Biochemist: The target is a DUF7674 domain-containing protein from Mucilaginibacter: MSAWRKRAIECLPSLKKDFEDPQTSIYGVFMELLPVTVASHKSNNVAQLKKNYDFAEWCFRQKSENLWNAAGVSFYEHLGDKSETL

The starting antibody Fv, its heavy (H:) and light (L:) chains each numbered sequentially, is: VH: EVQLQQSGPVLVKPGASVKISCKASGYIFTDFDMHWVRQSNGKSLEWIGRISLRFDEISYKHNFKDKASLTVDKSSSTAYMELHSLTSEDSAVYYCARSPKLYWGQGTTLTVSS VL: QAVVTQESALTTSPGETVTLTCRSSTGAITVDDELNWVQEKPDHLFTGLIAGTDYRKPGVPARFSGSLIGDKAALTITGAQTEDEAIYFCALLSNGRAVFGGGTKLTVL

Folding the sequences together gives this model.
């Protein structure tokens, strides 16, 4: 199992089967993660927020174009660009 | 708002060099990559190269390796592309484009005319 | 070296559904590829539409969708509008490099 799939499951264990599906892209992961992040802001769930932002930041720092672009386009852009969100 | 503002159109003779600028605003310049692309009259887009500010790396398409030199000035949030030994075949519109989210500059028309 | 291939031109009518395709000479395009769709309108106006084969960027009209059909990436416009008349490029990004397709000129009559 790829490193990003393993890390995604650690953020949202309830979606383990979805994230293990070889048809699921990293963009699909962030589309699931984004509403959880929004809900966690509303409920002040700091533990979940830390997991979600740590995962996004890890993807953004990878050399893989796919991981890096997904974090930027499908996560940070929805929460504002990186300068506005962080 | 993210903006990429390029320098104005350039007319030069064959053999000259030019330096095209791309000033970025509205984001953290050092967190993203800057690509350079050209479009010759009525033709497809040609990727020239990329400078990665995240990794301090530069990549060129092999046929542009000796034609283009990519640099940045971090203090002014400006990316530069210098083009060398110009011929009429280099006449095109040149774009900078940020990755991710592919924000594009407005283009710089380069005309190389004898 | 990879070659990315697109239809050179397509014609549709307002309200119709049209599909543009993009294929890579190096193999099938998959969910793990960073395949982007970009729209060029007059006066060299470039707008990114789709990232990662199927992710529609925020602010892009819902009539645009990206997908995989067999070995190819596809851009589908469901209910085309006259303002969709443009040139559409696909780009495959890998290892810090980009390869652009030849572009598809879409005419909406």
């Amino acid at each position: 199992m790829s490193a990003w799939r393993k890390r995604a499951i650690e953020c949202l264990p309830s979606l383990k089967k979805d994230f293990e599906d070889p048809q699921t892209s990293i963009y699909g992961v962030f589309m699931e993660l984004l509403p959880v992040t929004v809900a966690s802001h509303k409920s002040n769930n700091v533990a979940q927020l830390k997991k979600n932002y740590d995962f996004a930041e890890w993807c953004f720092r990878q050399k893989s174009e796919n991981l890096w672009n997904a974090a930027g386009v499908s996560f940070y852009e929805h929460l504002g660009d990186k300068s506005e969100t962080l | 708002e993210v903006q990429l503002q390029q320098s104005g159109p350039v007319l030069v003779k064959p053999g000259a060099s030019v330096k095209i600028s791309c000033k970025a605003s509205g984001y953290i310049f050092t967190d993203f990559d800057m690509h350079w692309v050209r479009q010759s009259n009525g033709k497809s887009l040609e990727w020239i190269g990329r400078i990665s500010l995240r990794f301090d790396e530069i990549s060129y398409k092999h046929n542009f390796k000796d034609k283009a030199s990519l640099t940045v000035d971090k203090s002014s949030s400006t990316a530069y592309m210098e083009l060398h030994s110009l011929t009429s075949e280099d006449s095109a519109v040149y774009y900078c484009a940020r990755s991710p989210k592919l924000y594009w500059g407005q283009g710089t028309t380069l005309t190389v005319s004898s | 070296q990879a070659v990315v291939t697109q239809e050179s031109a397509l014609t549709t009518s307002p309200g119709e559904t049209v599909t543009l395709t993009c294929r890579s000479s190096t193999g099938a395009i998959t969910v793990d590829d960073e395949l982007n769709w970009v729209q060029e309108k007059p006066d060299h106006l470039f707008t990114g539409l789709i990232a990662g084969t199927d992710y529609r960027k925020p602010g892009v009209p819902a009539r645009f969708s990206g997908s995989l059909i067999g070995d190819k990436a596809a851009l589908t416009i469901t209910g085309a509008q006259t303002e969709d008349e443009a040139i559409y490029f696909c780009a495959l990004l890998s290892n810090g490099r980009a390869v652009f397709g030849g572009g598809t000129k879409l005419t909406v009559l």

Structural biologist: All structures and binding changes here are computed predictions, with no measurement to confirm them.

Biochemist: What does L:N95->Q do in the first round?

Structural biologist: This CDR-L3 asparagine only grazes target E65. The replacement is predicted to be tolerated, scoring about level with the start, which remains the reference, our running best. The longer glutamine still only grazes E65.

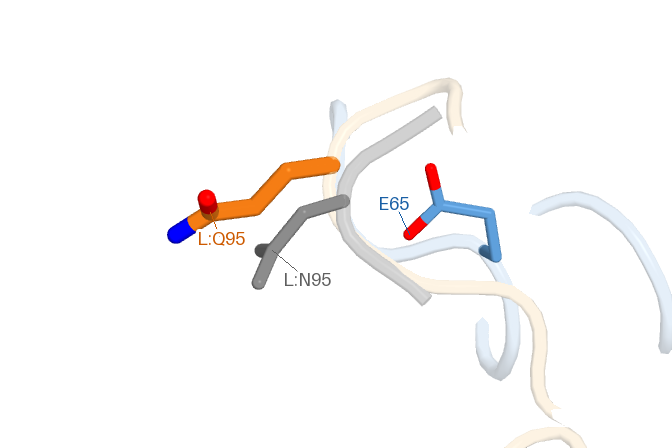
L:N95->Q beside target E65, with the old side chain gray, the new one orange and the target blue. Dashes in these pictures mark polar contacts in a single prediction; the text follows the consensus of the predictions, so the two can differ.

Biochemist: What about H:E57->Y in CDR-H2?

Structural biologist: The glutamate forms a salt bridge with target K63. Tyrosine is expected to hurt. The variant has no reliable pose, so losing the charge pair is only a possible explanation.

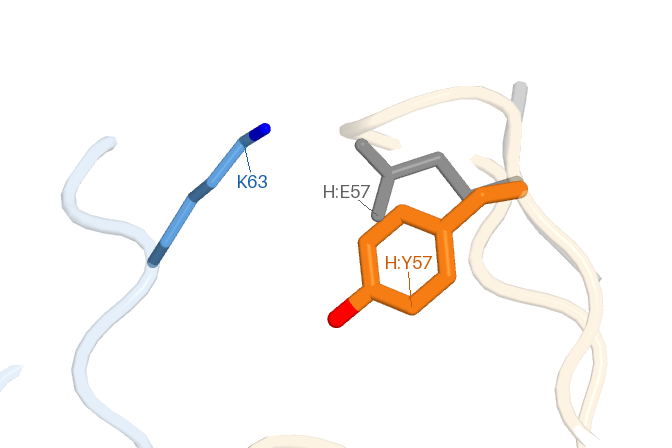
H:E57->Y near target K63, overlaid on the reference pose.

Biochemist: How do L:L93->N and L:N95->D fare together?

Structural biologist: Both original CDR-L3 residues lightly brush target E65. The pair scores far above the reference and takes its place. L:N93 packs against E65, while L:D95 has no stable contact. Elsewhere, H:F32 gains target G72, V73 and E77, although H:S99 and H:P100 leave W68 and H:R54 loses its hydrogen bond to the Q62 backbone. An amide may suit a charged neighbor better than leucine does, but neither replacement is tested alone.

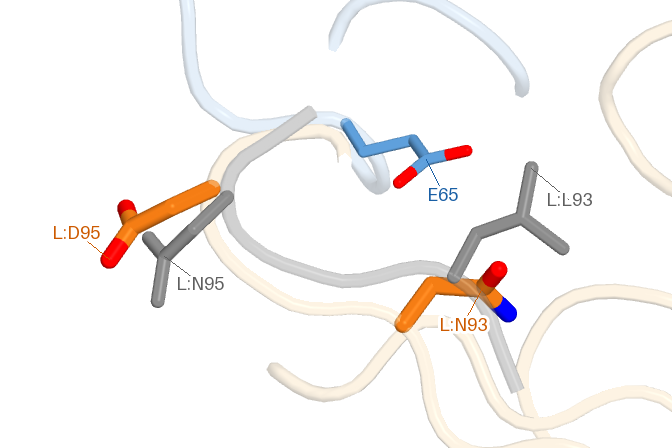
L:L93->N and L:N95->D beside target E65.

Biochemist: And L:V31->I with L:D32->N, in CDR-L1?

Structural biologist: The valine lies against target loop residues Q23, T24 and S25, its backbone hydrogen-bonding to N66, and the aspartate hydrogen-bonds to target W4. This round is predicted to be advantageous, and both replacements are carried forward. L:I31 keeps Q23 and S25, while L:N32 only skims W4 and N66. Target N66 now hydrogen-bonds with L:E34 and the L:D33 backbone, so the benefit may come from how the loop settles.

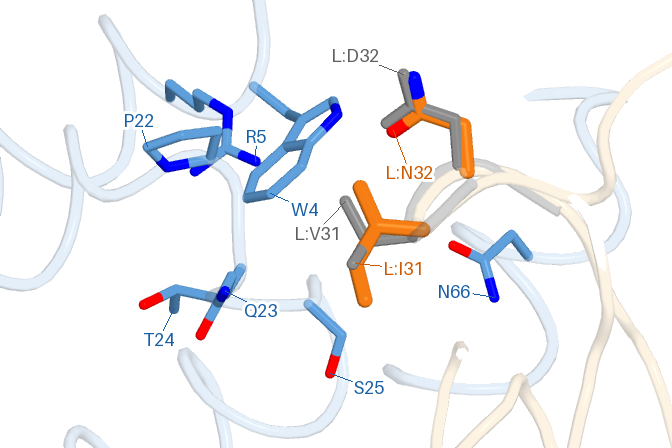
L:V31->I and L:D32->N with target W4, Q23, T24, S25 and N66.

Biochemist: What comes of L:N93->H with L:S94->T?

Structural biologist: In the current reference, both CDR-L3 residues make only glancing contact with target E65. The variant scores below it. Histidine packs against E65, threonine finds no lasting partner, and H:S99 loses target W68. The added bulk may shift the neighboring heavy-chain loop.

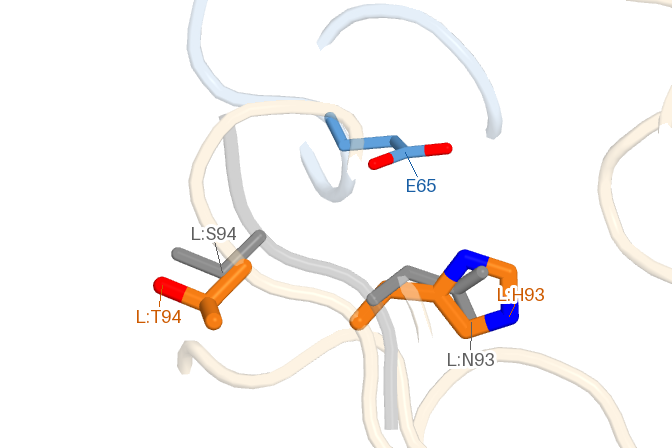
L:N93->H and L:S94->T beside target E65.

Biochemist: Suppose H:F55->D is combined with L:N32->W.

Structural biologist: The CDR-H2 phenylalanine rests on target K63, and the asparagine skims W4 and N66. The combination is predicted to be very damaging. No trustworthy pose emerges, so lost aromatic packing and crowding by tryptophan are both conjecture.

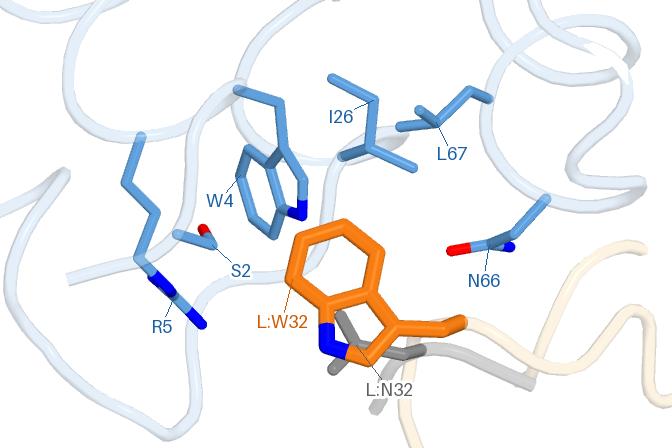
L:N32->W near target W4, R5 and N66, overlaid on the reference pose.

Biochemist: What happens with H:P100->G in CDR-H3?

Structural biologist: The proline sits against the target's helical residues N69 and V73. Glycine is expected to help, and it joins the reference. It only brushes E65 and N69, but H:F55 gains packing with W68, L:I31 with T24 and L:E34 with N66. Backbone hydrogen bonds from L:D33 to N66 and L:G96 to E65 disappear. Removing the rigid ring plausibly lets the surrounding loops seat better.

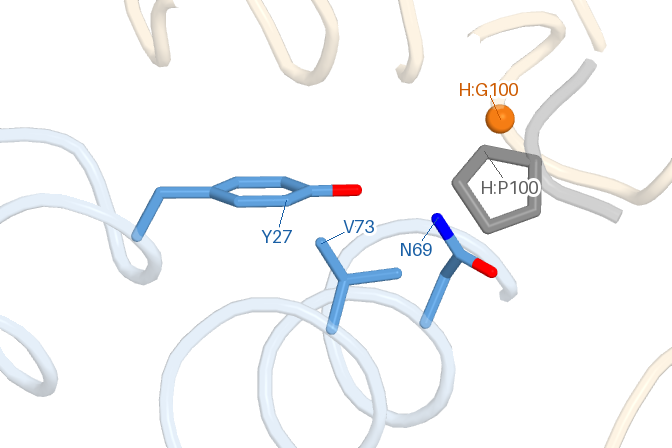
H:P100->G with target Y27, N69 and V73.

Biochemist: How about H:E57->I together with L:E34->D?

Structural biologist: By now H:E57 hardly reaches target K63, whereas L:E34 in CDR-L1 hydrogen-bonds to Y27 and N66 and packs against both and E65. This round scores far below the reference. Isoleucine has no stable contact. Aspartate stays against E65 and N66 but loses both hydrogen bonds, and L:N93 comes off E65. The shorter acid lies close to E65's negative charge, a likely cost, though this pair cannot apportion blame.

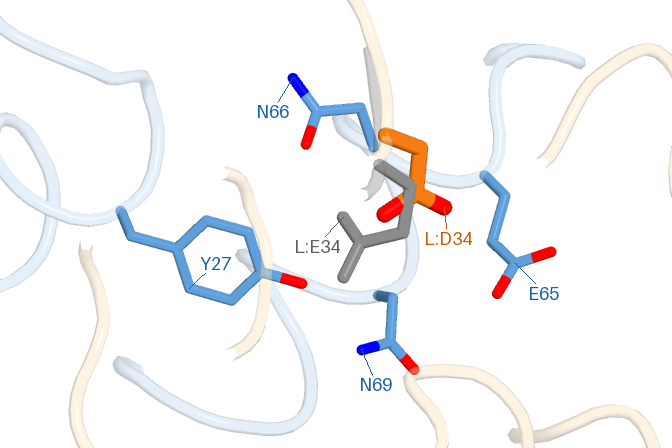
L:E34->D with target Y27, E65, N66 and N69.

Biochemist: What does H:L102->Y do?

Structural biologist: This CDR-H3 leucine has only marginal contact with target V73. Tyrosine is expected to hurt badly. It makes no consistent target contact, while H:S99 loses its hydrogen bond to N69 and L:I31 loses T24. The ring might disturb the loop's shape, but the contacts don't explain so large a drop.

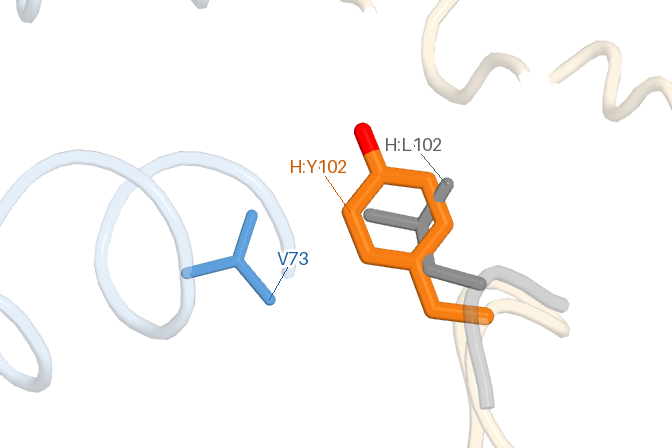
H:L102->Y near target V73.

Biochemist: And H:S99->D with L:N32->D?

Structural biologist: The CDR-H3 serine packs against target W68 and hydrogen-bonds to N69, and the asparagine now hydrogen-bonds to W4. Together the replacements are predicted to be highly damaging. L:D32 keeps the W4 bond, but H:D99 merely rests on N69. L:I31 loses T24 and L:N93 loses E65, while new backbone hydrogen bonds link H:D31 to W68 and L:G96 to E65. Extra negative charge may be unwelcome on a surface bearing E65 and E77.

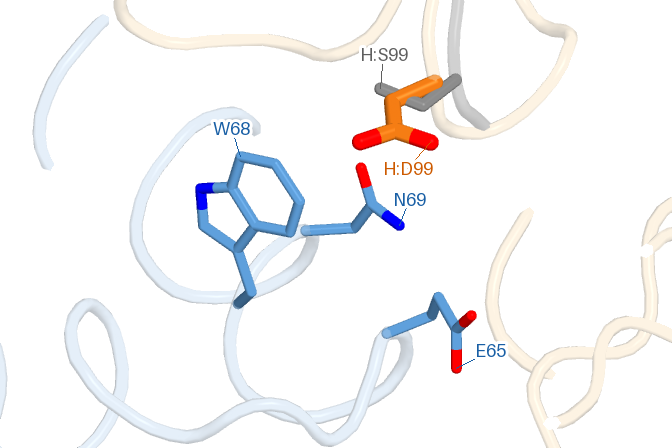
H:S99->D with target E65, W68 and N69.

Biochemist: Where does H:D33->A with L:E34->M land?

Structural biologist: The CDR-H1 aspartate lies against target W68, and the glutamate holds Y27 and N66 through hydrogen bonds. The variant scores far below the reference and cannot be placed with confidence. Methionine is unlikely to reproduce those bonds, and alanine offers W68 less surface, so either could contribute.

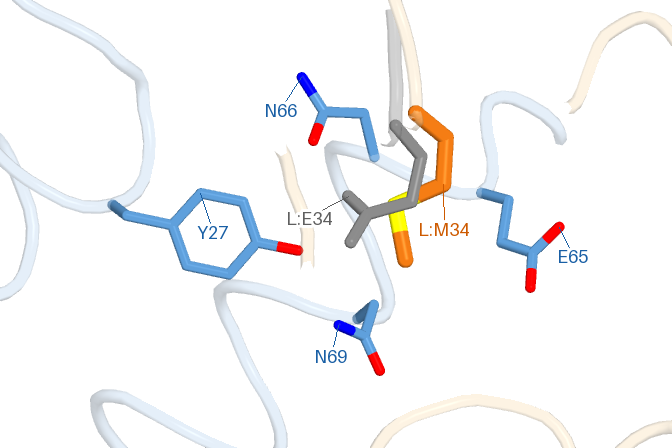
L:E34->M with target Y27, E65, N66 and N69.

Biochemist: What follows from H:F32->H plus H:S99->G?

Structural biologist: The CDR-H1 phenylalanine covers target N69, G72, V73 and E77, while the serine engages W68 and N69. This pair is expected to hurt a great deal. Both new residues make only faint contacts, and L:I31 loses T24, though L:Y55 gains a hydrogen bond to the V73 backbone. A smaller, more polar ring and a missing hydroxyl probably loosen the fit along this helical surface.

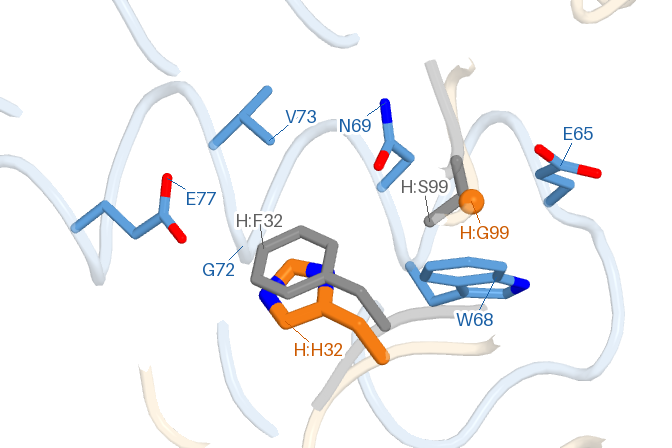
H:F32->H and H:S99->G with target W68, N69, G72, V73 and E77.

Biochemist: How does H:D33->T with H:G100->Y compare?

Structural biologist: The aspartate contacts target W68, and the glycine brushes E65 and N69. The round is predicted to be severely damaging. There is no dependable pose to interpret. Tyrosine may be too large where glycine outscores proline, but threonine could also be responsible.

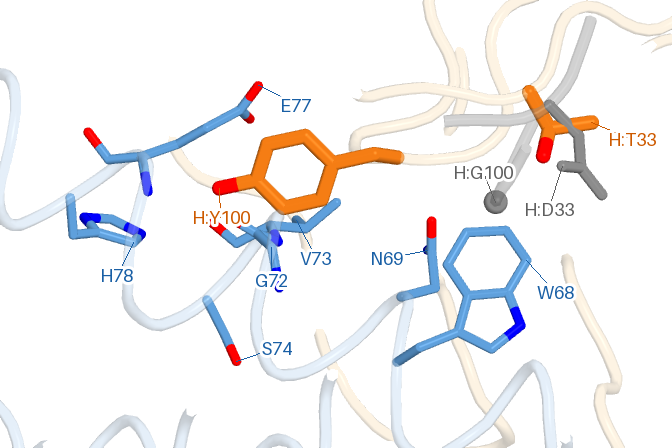
H:G100->Y and H:D33->T near target W68, N69, V73 and E77, overlaid on the reference pose.

Biochemist: And L:N32->H alongside L:G52->L?

Structural biologist: The asparagine hydrogen-bonds to target W4, and the CDR-L2 glycine just reaches S25, Y27 and N66. These replacements score far below the reference. The pose is uncertain, though leucine may lack room and histidine may not preserve the W4 bond.

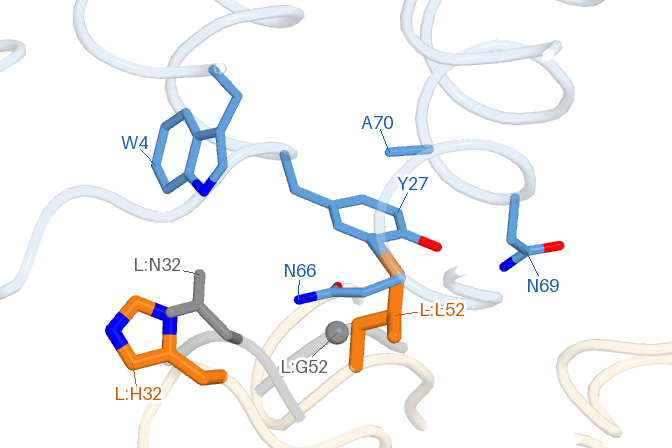
L:G52->L and L:N32->H with target W4, Y27, N66 and N69.

Biochemist: What about L:E34->D by itself?

Structural biologist: The glutamate bridges target Y27 and N66 with hydrogen bonds, alongside E65. Shortening it is predicted to be very damaging even with H:E57 intact. Both bonds vanish again, the carboxylate sits near E65, and L:N93 loses its E65 packing. Since the charge is unchanged, reach seems to be what matters.

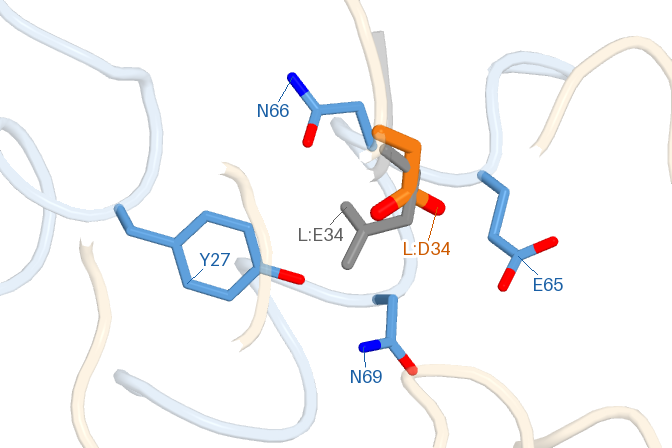
L:E34->D alone, with target Y27, E65, N66 and N69.

Biochemist: Which design is best overall?

Structural biologist: The one carrying L:L93->N, L:N95->D, L:V31->I, L:D32->N and H:P100->G. It scores far above the start, and its interface is confidently predicted: VH: EVQLQQSGPVLVKPGASVKISCKASGYIFTDFDMHWVRQSNGKSLEWIGRISLRFDEISYKHNFKDKASLTVDKSSSTAYMELHSLTSEDSAVYYCARSGKLYWGQGTTLTVSS VL: QAVVTQESALTTSPGETVTLTCRSSTGAITINDELNWVQEKPDHLFTGLIAGTDYRKPGVPARFSGSLIGDKAALTITGAQTEDEAIYFCALNSDGRAVFGGGTKLTVL

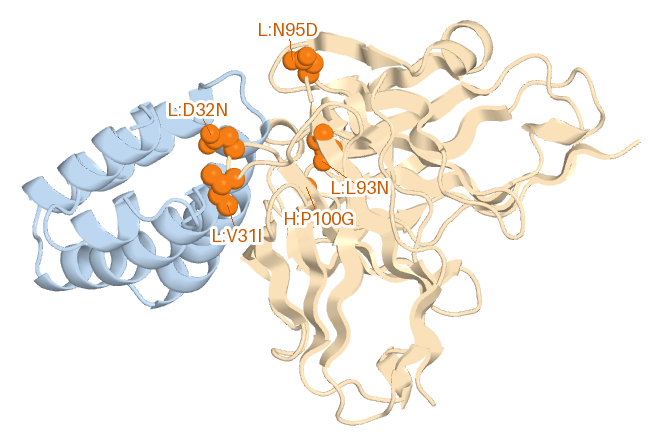
The final complex, with the target pale blue, the binder pale orange and side chains that differ from the start as orange spheres.

Biochemist: So what does this target want from a binder?

Structural biologist: The predictions favor aromatic packing on its helices, supported by well-placed hydrogen bonds. H:F32 covers target N69, G72, V73 and E77, and H:F55 meets K63 and W68. L:E34 appears to need glutamate's length to bond with Y27 and N66, while a small, neutral hydroxyl at H:S99 suits W68 and N69. Of these positions, only L:E34 is tested alone.

Unchanged residues also carry the modelled interface. L:Y55 spreads over target Y27, M31, V73 and S74 and hydrogen-bonds to H78, H:R54 bonds to the F60 backbone, and H:R98 forms a salt bridge with E77.

The predictions also favor glycine at H:100 and, on evidence from paired replacements, asparagines at L:93 and L:32 and isoleucine at L:31. They disfavor shortening L:E34 or putting tyrosine at H:57 or H:102. Less certainly, they argue against an acid at H:99 and bulky side chains at H:100, L:32 or L:52, where light contact need not mean spare room.